# Mutating an antibody Fv against a Serratia helix-turn-helix protein

The target was a helix-turn-helix domain-containing protein from Serratia, possibly just one domain of it. The site was almost entirely helical, combining a stretch near the N-terminus with another toward the C-terminus.

Target sequence: MNTFRCCINQLAKERGITIKQIAQRIGVSRSTAVRMMNSDALSQSGRQMFAIAVGVTLKDINEICRMIDEMEGDFKKGDNHGH

Starting Fv: VH: EVHLVESGGGLVQPGRSLRLSCAASGFTFSDHSMHWVRQAPGKGLEWVSDISKDSSYIGYADSVKGRFTVSRDNAKNSLYLQMNSLRGEDTAIYYCAKAPSGDYTLLGRALTVWGQGTTVTVSS VL: DIQMTQSPILLSASVGDRVTITCRASQSIGNYLNWYQQRTNGSPRLLIYAASNLLSGVPSRFSGSGSGTDFTLTINSLQPDDEADYYCQQSYEDSPITFGAGTRLEIK

The two are predicted to dock like this:
């Protein structure tokens, strides 16, 4: 699972914004926007483009991603398969 | 590893008091709001109380307001629930739970870590 | 307080079935809804946050959908390990948070 993708998907759904609209606002193809969202190495400037596209700040994006990472870490630690 | 361990449950008569504790480890306790959630035998989950990281905000369910007091000691990584004037309907397993740190307006509060619970039985 | 109405209260199904559990909020809560699983003698465990986001270890047969007031948890191809109680919880309000009454999922 990609944290940035989850963050953008959540924000887009809240705002009624499609991936096509995000791509249009960034100035790339839909397939390029999806590839950027799935990248583990998207730069802070790339993240800023998405922040603008969904109507939030880069600080908001980074905080949501940190919160998602914390939840994923908590879930992984609570999963005691093979104890 | 992130752990929450409740203790202090037991059998008590109506009108008596108990104090529950929740020991936290594996995370920076002072960065997180904390929650008490209870579950009566055979019933669903009921939120009881929460407390912000610095205790500046405290919430209670209407069913316990005025009788229960939540508190925390960040130096001891501990959460507490003082339960006074106990009633039969307070009989439940009491869980403490952790929400992620951060701005809840950005991502709604989810309870990501739960303890094993401690059982409170209020009976004559 | 926001009331969460969960249905059905009891669901009995067979391995391989597609099952759906619904949750309705008394007011719009956007996508501020979480789903929890609780197995017999276990503590609750978060499965889904923000209505539709699965935590990484949750099997892909689980999905969440909905926004506003109406939400669903769907399990495709039910497995024996899915026997549990399921709860929705609104996170639109910071305090109080509220839970649905729960759905007991039993495997025939």
């Amino acid at each position: 699972m990609n944290t940035f993708r989850c963050c953008i998907n959540q924000l887009a759904k809240e705002r009624g914004i499609t991936i096509k609209q995000i791509a249009q606002r960034i100035g790339v193809s839909r397939s390029t926007a999806v590839r950027m969202m799935n990248s583990d190495a998207l730069s802070q400037s790339g993240r800023q483009m998405f922040a603008i596209a969904v109507g939030v700040t880069l600080k908001d994006i980074n905080e949501i991603c940190r919160m998602i990472d914390e939840m994923e870490g908590d879930f992984k630690k609570g999963d005691n398969h093979g104890h | 590893e992130v752990h929450l361990v409740e203790s202090g449950g037991g059998l008590v008569q109506p009108g008596r008091s108990l104090r529950l504790s929740c020991a936290a480890s594996g995370f920076t306790f002072s960065d997180h709001s904390m929650h008490w959630v209870r579950q009566a035998p055979g019933k669903g989950l009921e939120w009881v109380s929460d407390i912000s990281k610095d205790s500046s905000y405290i919430g209670y369910a209407d069913s316990v307001k005025g009788r229960f007091t939540v508190s925390r000691d960040n130096a001891k990584n501990s959460l507490y629930l003082q339960m006074n004037s106990l009633r039969g309907e307070d009989t439940a397993i009491y869980y403490c739970a952790k929400a992620p740190s951060g701005d809840y307006t950005l991502l709604g509060r989810a309870l990501t870590v739960w303890g094993q619970g401690t059982t409170v039985t209020v009976s004559s | 307080d926001i009331q969460m109405t969960q249905s059905p209260i009891l669901l009995s199904a067979s391995v391989g079935d597609r099952v759906t559990i619904t949750c309705r909020a008394s007011q719009s809560i956007g996508n501020y809804l979480n789903w929890y699983q609780q197995r017999t003698n276990g503590s609750p465990r978060l499965l889904i946050y923000a209505a539709s986001n699965l935590l990484s270890g949750v099997p892909s047969r689980f999905s969440g959908s909905g926004s506003g007031t109406d939400f669903t948890l769907t399990i495709n191809s039910l497995q024996p390990d899915d026997e549990a109680d399921y709860y929705c919880q609104q996170s639109y309000e910071d305090s109080p948070i509220t839970f649905g009454a729960g759905t007991r999922l039993e495997i025939k």

Numbering runs sequentially along each chain, following no antibody scheme. All structures and outcomes were computed, so each verdict reflects a model's score and no experiment. Each variant was compared with its parent, the best design up to that point.

In the starting complex, CDR-H3 lay across target M67 and M71, with heavy-chain K98 forming salt bridges to E70 and D74. CDR-L2 and the neighbouring light-chain framework covered target I68, E72 and F75.

## Heavy-chain L to V at position 107, light-chain S to R at position 52

This variant was predicted to bind worse. In CDR-H3, valine kept leucine's contacts with target M67 and M71 and added I64. In CDR-L2, serine had only grazed target K13, whereas arginine pressed a second positive charge against it. Repulsion was a plausible cause, though the mutations were not separated.

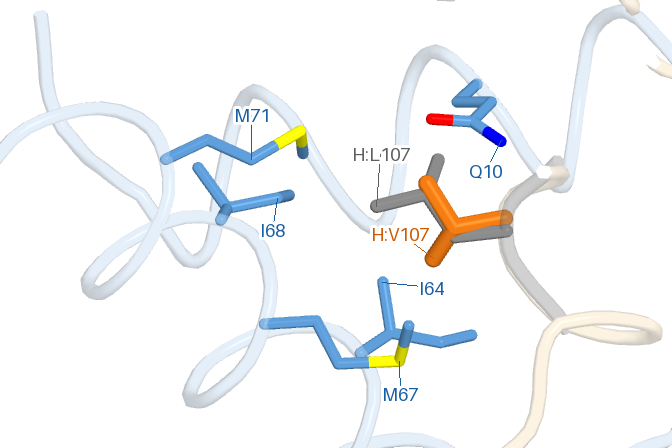
Heavy-chain L to V at position 107 near target I64, M67 and M71, with the old side chain gray, the new one orange and target residues blue. Here and below, any dashes link polar atoms that lie close in one sampled model; the discussion ignores those that don't recur across predictions.

## Heavy-chain P to H at position 100, light-chain N to L at position 53

Predicted binding was greatly reduced, and the model could not place the Fv reliably. The CDR-H3 proline had rested on target E70 and M71, while the CDR-L2 asparagine had brushed C6 and Q10. Losing proline's rigidity may have mattered, but either mutation could have been responsible.

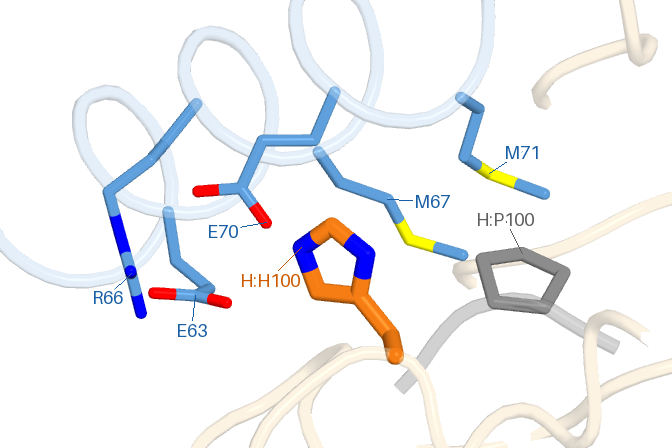
Heavy-chain P to H at position 100, with target M67, E70 and M71.

## Light-chain Y to Q at position 49

This framework mutation was predicted to impair binding severely, leaving no dependable complex. Tyrosine had lain against target I68 and M71. Flexible, polar glutamine presumably could not replace an aromatic ring on that hydrophobic surface.

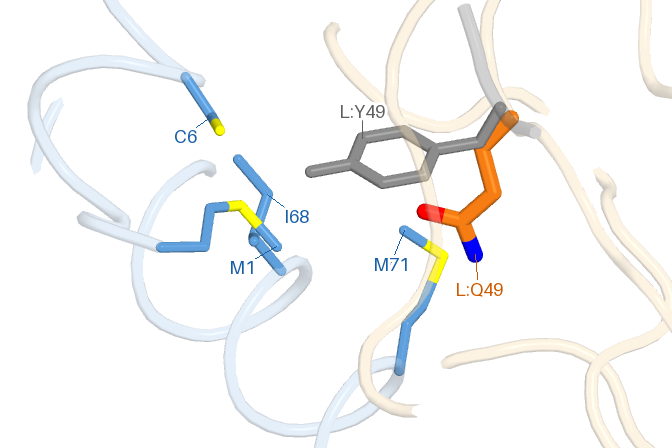
Light-chain Y to Q at position 49, overlaid on the parent's pose, with target I68 and M71.

## Light-chain S to T at position 56

Predicted binding was essentially unchanged. Threonine preserved both the backbone and side-chain hydrogen bonds from CDR-L2 to target E72, although serine's contact with M1 disappeared. Either hydroxyl apparently served, and the parent was retained.

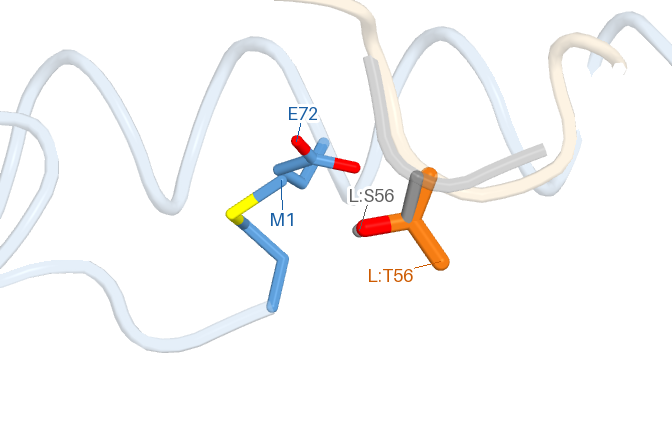
Light-chain S to T at position 56, with target M1 and E72.

## Heavy-chain L to Y at position 107, light-chain Y to E at position 32

The pair was inferior by the score. Tyrosine 107 left target M67 and M71 to lie against I64 and hydrogen-bond to Q10, and neighbouring heavy-chain L106 lost target D60 and E63. In CDR-L1, glutamate made no stable contact where tyrosine had skimmed target E14. Uncovering the methionines or bringing an acid near E14 could each have been costly.

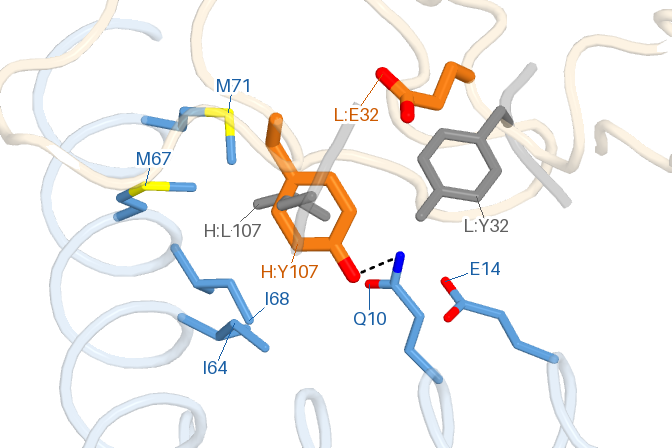
Heavy-chain L to Y at position 107 and light-chain Y to E at position 32, with target Q10, E14, I64, M67 and M71.

## Light-chain N to Y at position 31 and A to V at position 50

This variant was expected to be a much weaker binder, and its placement was uncertain. The CDR-L1 asparagine had touched target E14, and the CDR-L2 alanine had sat against Q10. Both replacements were larger, so either may have crowded that helix.

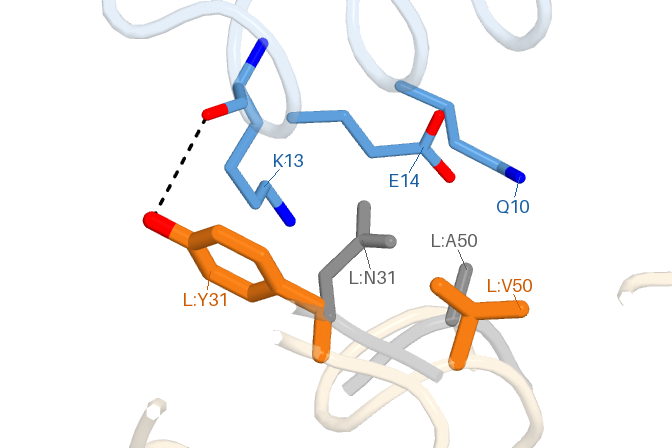
Light-chain N to Y at position 31 and A to V at position 50, with target Q10, K13 and E14.

## Heavy-chain L to F at position 107, light-chain S to A at position 52

These mutations were predicted to impair binding heavily, and no convincing arrangement emerged. Phenylalanine may have fitted target M67 and M71 less well than leucine, while alanine removed a hydroxyl near K13. Their contributions remained unresolved.

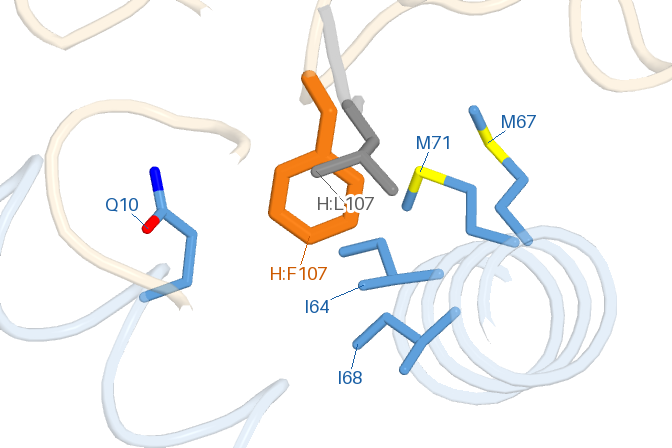
Heavy-chain L to F at position 107, with target I64, M67 and M71.

## Heavy-chain P to F at position 100, light-chain S to Q at position 52

The variant was predicted to bind far worse, without a trustworthy docking. A bulky ring replaced the compact proline beside target E70 and M71, perhaps disturbing CDR-H3. An effect of glutamine near target K13 could not be excluded.

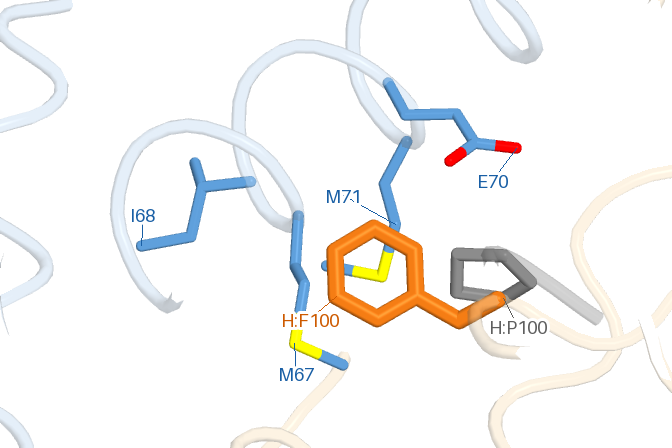
Heavy-chain P to F at position 100, overlaid on the parent's pose, with target E70 and M71.

## Heavy-chain D to S at position 103, light-chain Y to F at position 49

Predicted binding was improved, and this variant became the parent. The CDR-H3 aspartate had made only glancing contact with target E63 and M67. Serine hydrogen-bonded to E63 through both backbone and side chain, probably helped by the removal of a like charge. Phenylalanine kept the ring on target I68 and M71 and also reached M1 and C6.

CDR-H3 contacts shifted as well. Heavy-chain Y104 gained target L11, I64 and a hydrogen bond to E14, while P100 lost target E70 and L106 lost D60 and E63. Neither mutation could be credited alone.

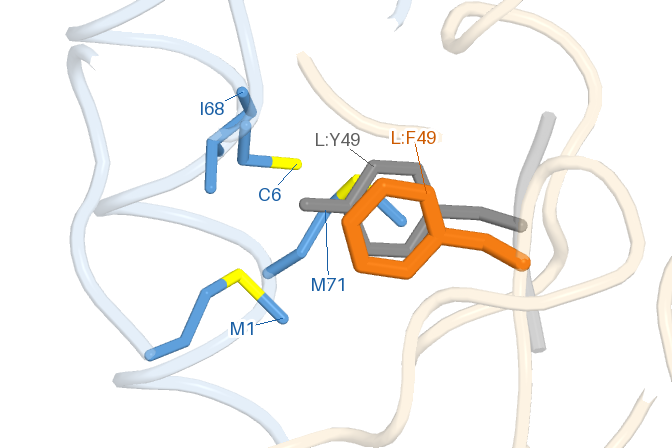
Light-chain Y to F at position 49, with target M1, C6, I68 and M71.

## Light-chain L to M at position 55

Despite its conservative chemistry, this CDR-L2 mutation was predicted to impair binding sharply, and the complex was no longer well defined. Leucine had nestled against target M71, E72 and F75. Its branched shape seemed to matter beyond simple hydrophobicity.

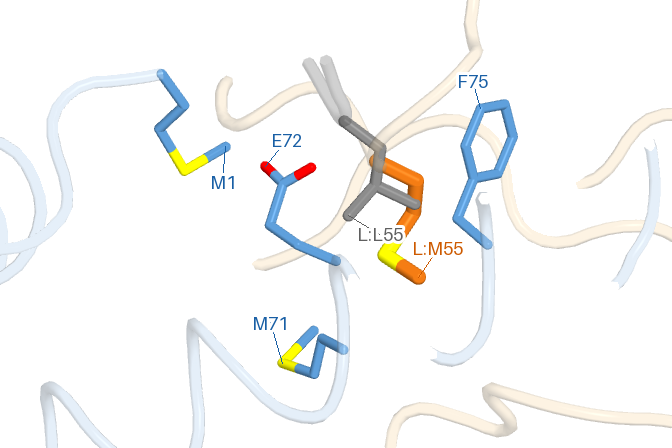
Light-chain L to M at position 55, overlaid on the parent's pose, with target M71, E72 and F75.

## Light-chain N to R at position 31

The arginine variant was far inferior by the score. In this parent, asparagine hydrogen-bonded to target Q10 and touched K13. Arginine traded those contacts for a salt bridge to E14, but came close to positively charged R15. Heavy-chain L106 and L107 lost target Q10 and I68, respectively, and light-chain F49 lost M1. One new ion pair apparently could not offset the repulsion and lost packing.

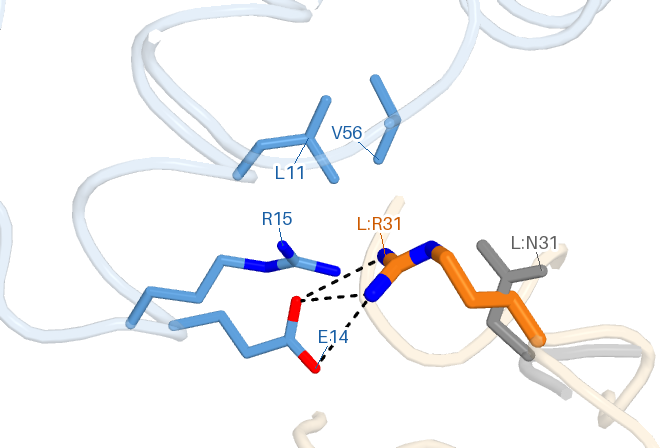
Light-chain N to R at position 31, with the parent overlaid on the variant's pose near target E14 and R15.

## Light-chain S to D at position 52

This variant was predicted to bind better and replaced the parent. Aspartate turned serine's marginal contact with target K13 into a salt bridge, although light-chain F49 lost I68. Made alone, the mutation gave direct support for charge complementarity here, consistent with the earlier arginine result.

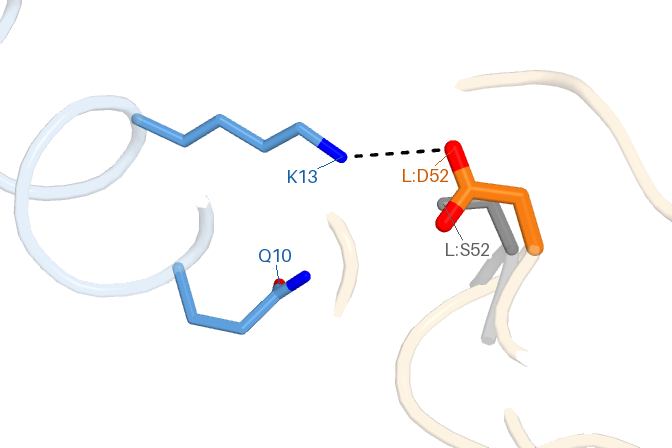
Light-chain S to D at position 52, with target Q10 and K13.

## Light-chain N to K at position 53

Predicted binding was strongly reduced. Asparagine had lightly touched target M1, C6 and Q10, whereas lysine lay against C6 alone. A positive charge near target K13 may have been unfavorable, but the contacts did not explain so large an effect.

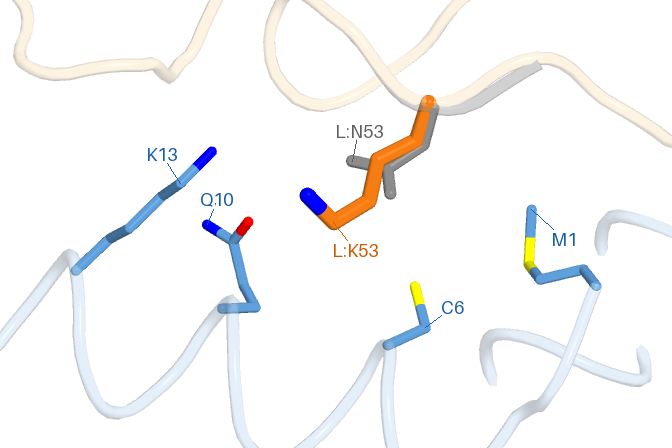
Light-chain N to K at position 53, with target C6, Q10 and K13.

## Heavy-chain S to G at position 103, light-chain D to W at position 52

This variant was expected to be a weaker binder. Glycine retained the backbone hydrogen bond to target E63, and heavy-chain P100 gained M67. Tryptophan lay against target K13 but gave up the salt bridge. That loss was the likelier cause, though glycine could also have loosened the loop.

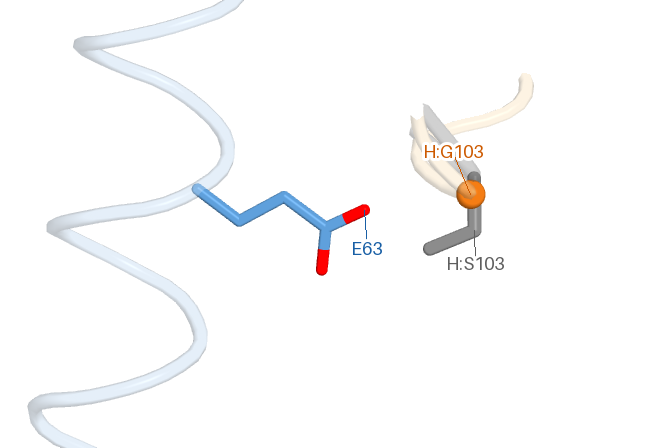
Heavy-chain S to G at position 103, with target E63.

## Heavy-chain A to V at position 110, light-chain N to D at position 31

The pair was superior by the score and was carried forward. In CDR-H3, valine packed against target M71, which alanine had scarcely reached. Aspartate kept asparagine's hydrogen bond to target Q10 and added a second salt bridge to K13. Heavy-chain P100 gained target M67 and light-chain F49 regained I68, while light-chain L55 lost M71. Both mutations plausibly helped, but neither was tested alone.

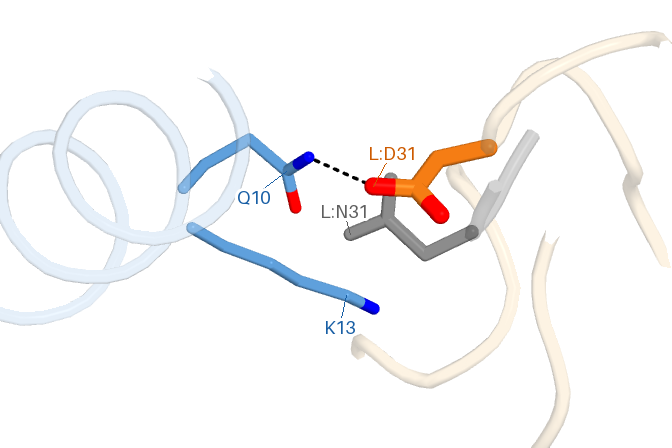
Light-chain N to D at position 31, with target Q10 and K13.

## Heavy-chain P to A at position 100, light-chain L to F at position 55

The variant was predicted to bind much worse, with no credible binding geometry. Proline had covered target M67 and M71, and leucine had contacted E72 and F75. Since small and large replacements for proline all appeared in weaker-scoring variants, its backbone constraint may have mattered. Phenylalanine at the already sensitive position 55 could equally have explained this result.

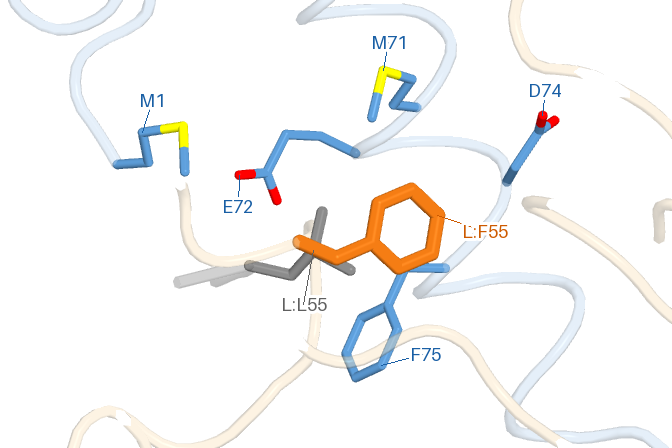
Light-chain L to F at position 55, overlaid on the parent's pose, with target M71, E72 and F75.

## What the predictions favored against this target

The best design combined heavy-chain S103 and V110 with light-chain D31, F49 and D52. It was predicted to bind far better than the starting Fv, with a confidently modelled interface.

Final Fv: VH: EVHLVESGGGLVQPGRSLRLSCAASGFTFSDHSMHWVRQAPGKGLEWVSDISKDSSYIGYADSVKGRFTVSRDNAKNSLYLQMNSLRGEDTAIYYCAKAPSGSYTLLGRVLTVWGQGTTVTVSS VL: DIQMTQSPILLSASVGDRVTITCRASQSIGDYLNWYQQRTNGSPRLLIFAADNLLSGVPSRFSGSGSGTDFTLTINSLQPDDEADYYCQQSYEDSPITFGAGTRLEIK

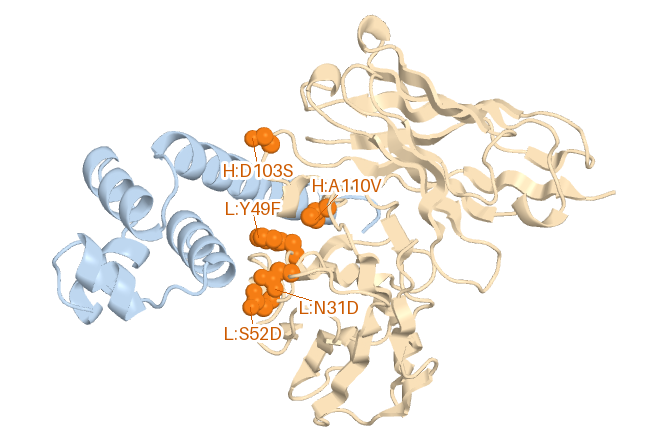
The final complex, with the target pale blue, the Fv pale orange and side chains differing from the start as orange spheres.

The predictions favored closely fitted hydrophobic side chains over target M67, I68, M71 and F75: heavy-chain P100, L107 and V110, an aromatic ring at light-chain 49, and leucine at light-chain 55. Around these, they favored acids at light-chain 31 and 52 facing target K13, a small neutral residue at heavy-chain 103 beside E63, and a hydroxyl at light-chain 56 for E72. Heavy-chain H32, K98, S101 and T112 held target R66, E70 and D74, and light-chain R45 paired with D79, though none was mutated.

The models argued against positive charge at light-chain 31, 52 or 53, glutamine at 49, and replacing L55. They also discouraged altering heavy-chain P100 or L107, although that evidence came entirely from paired mutations.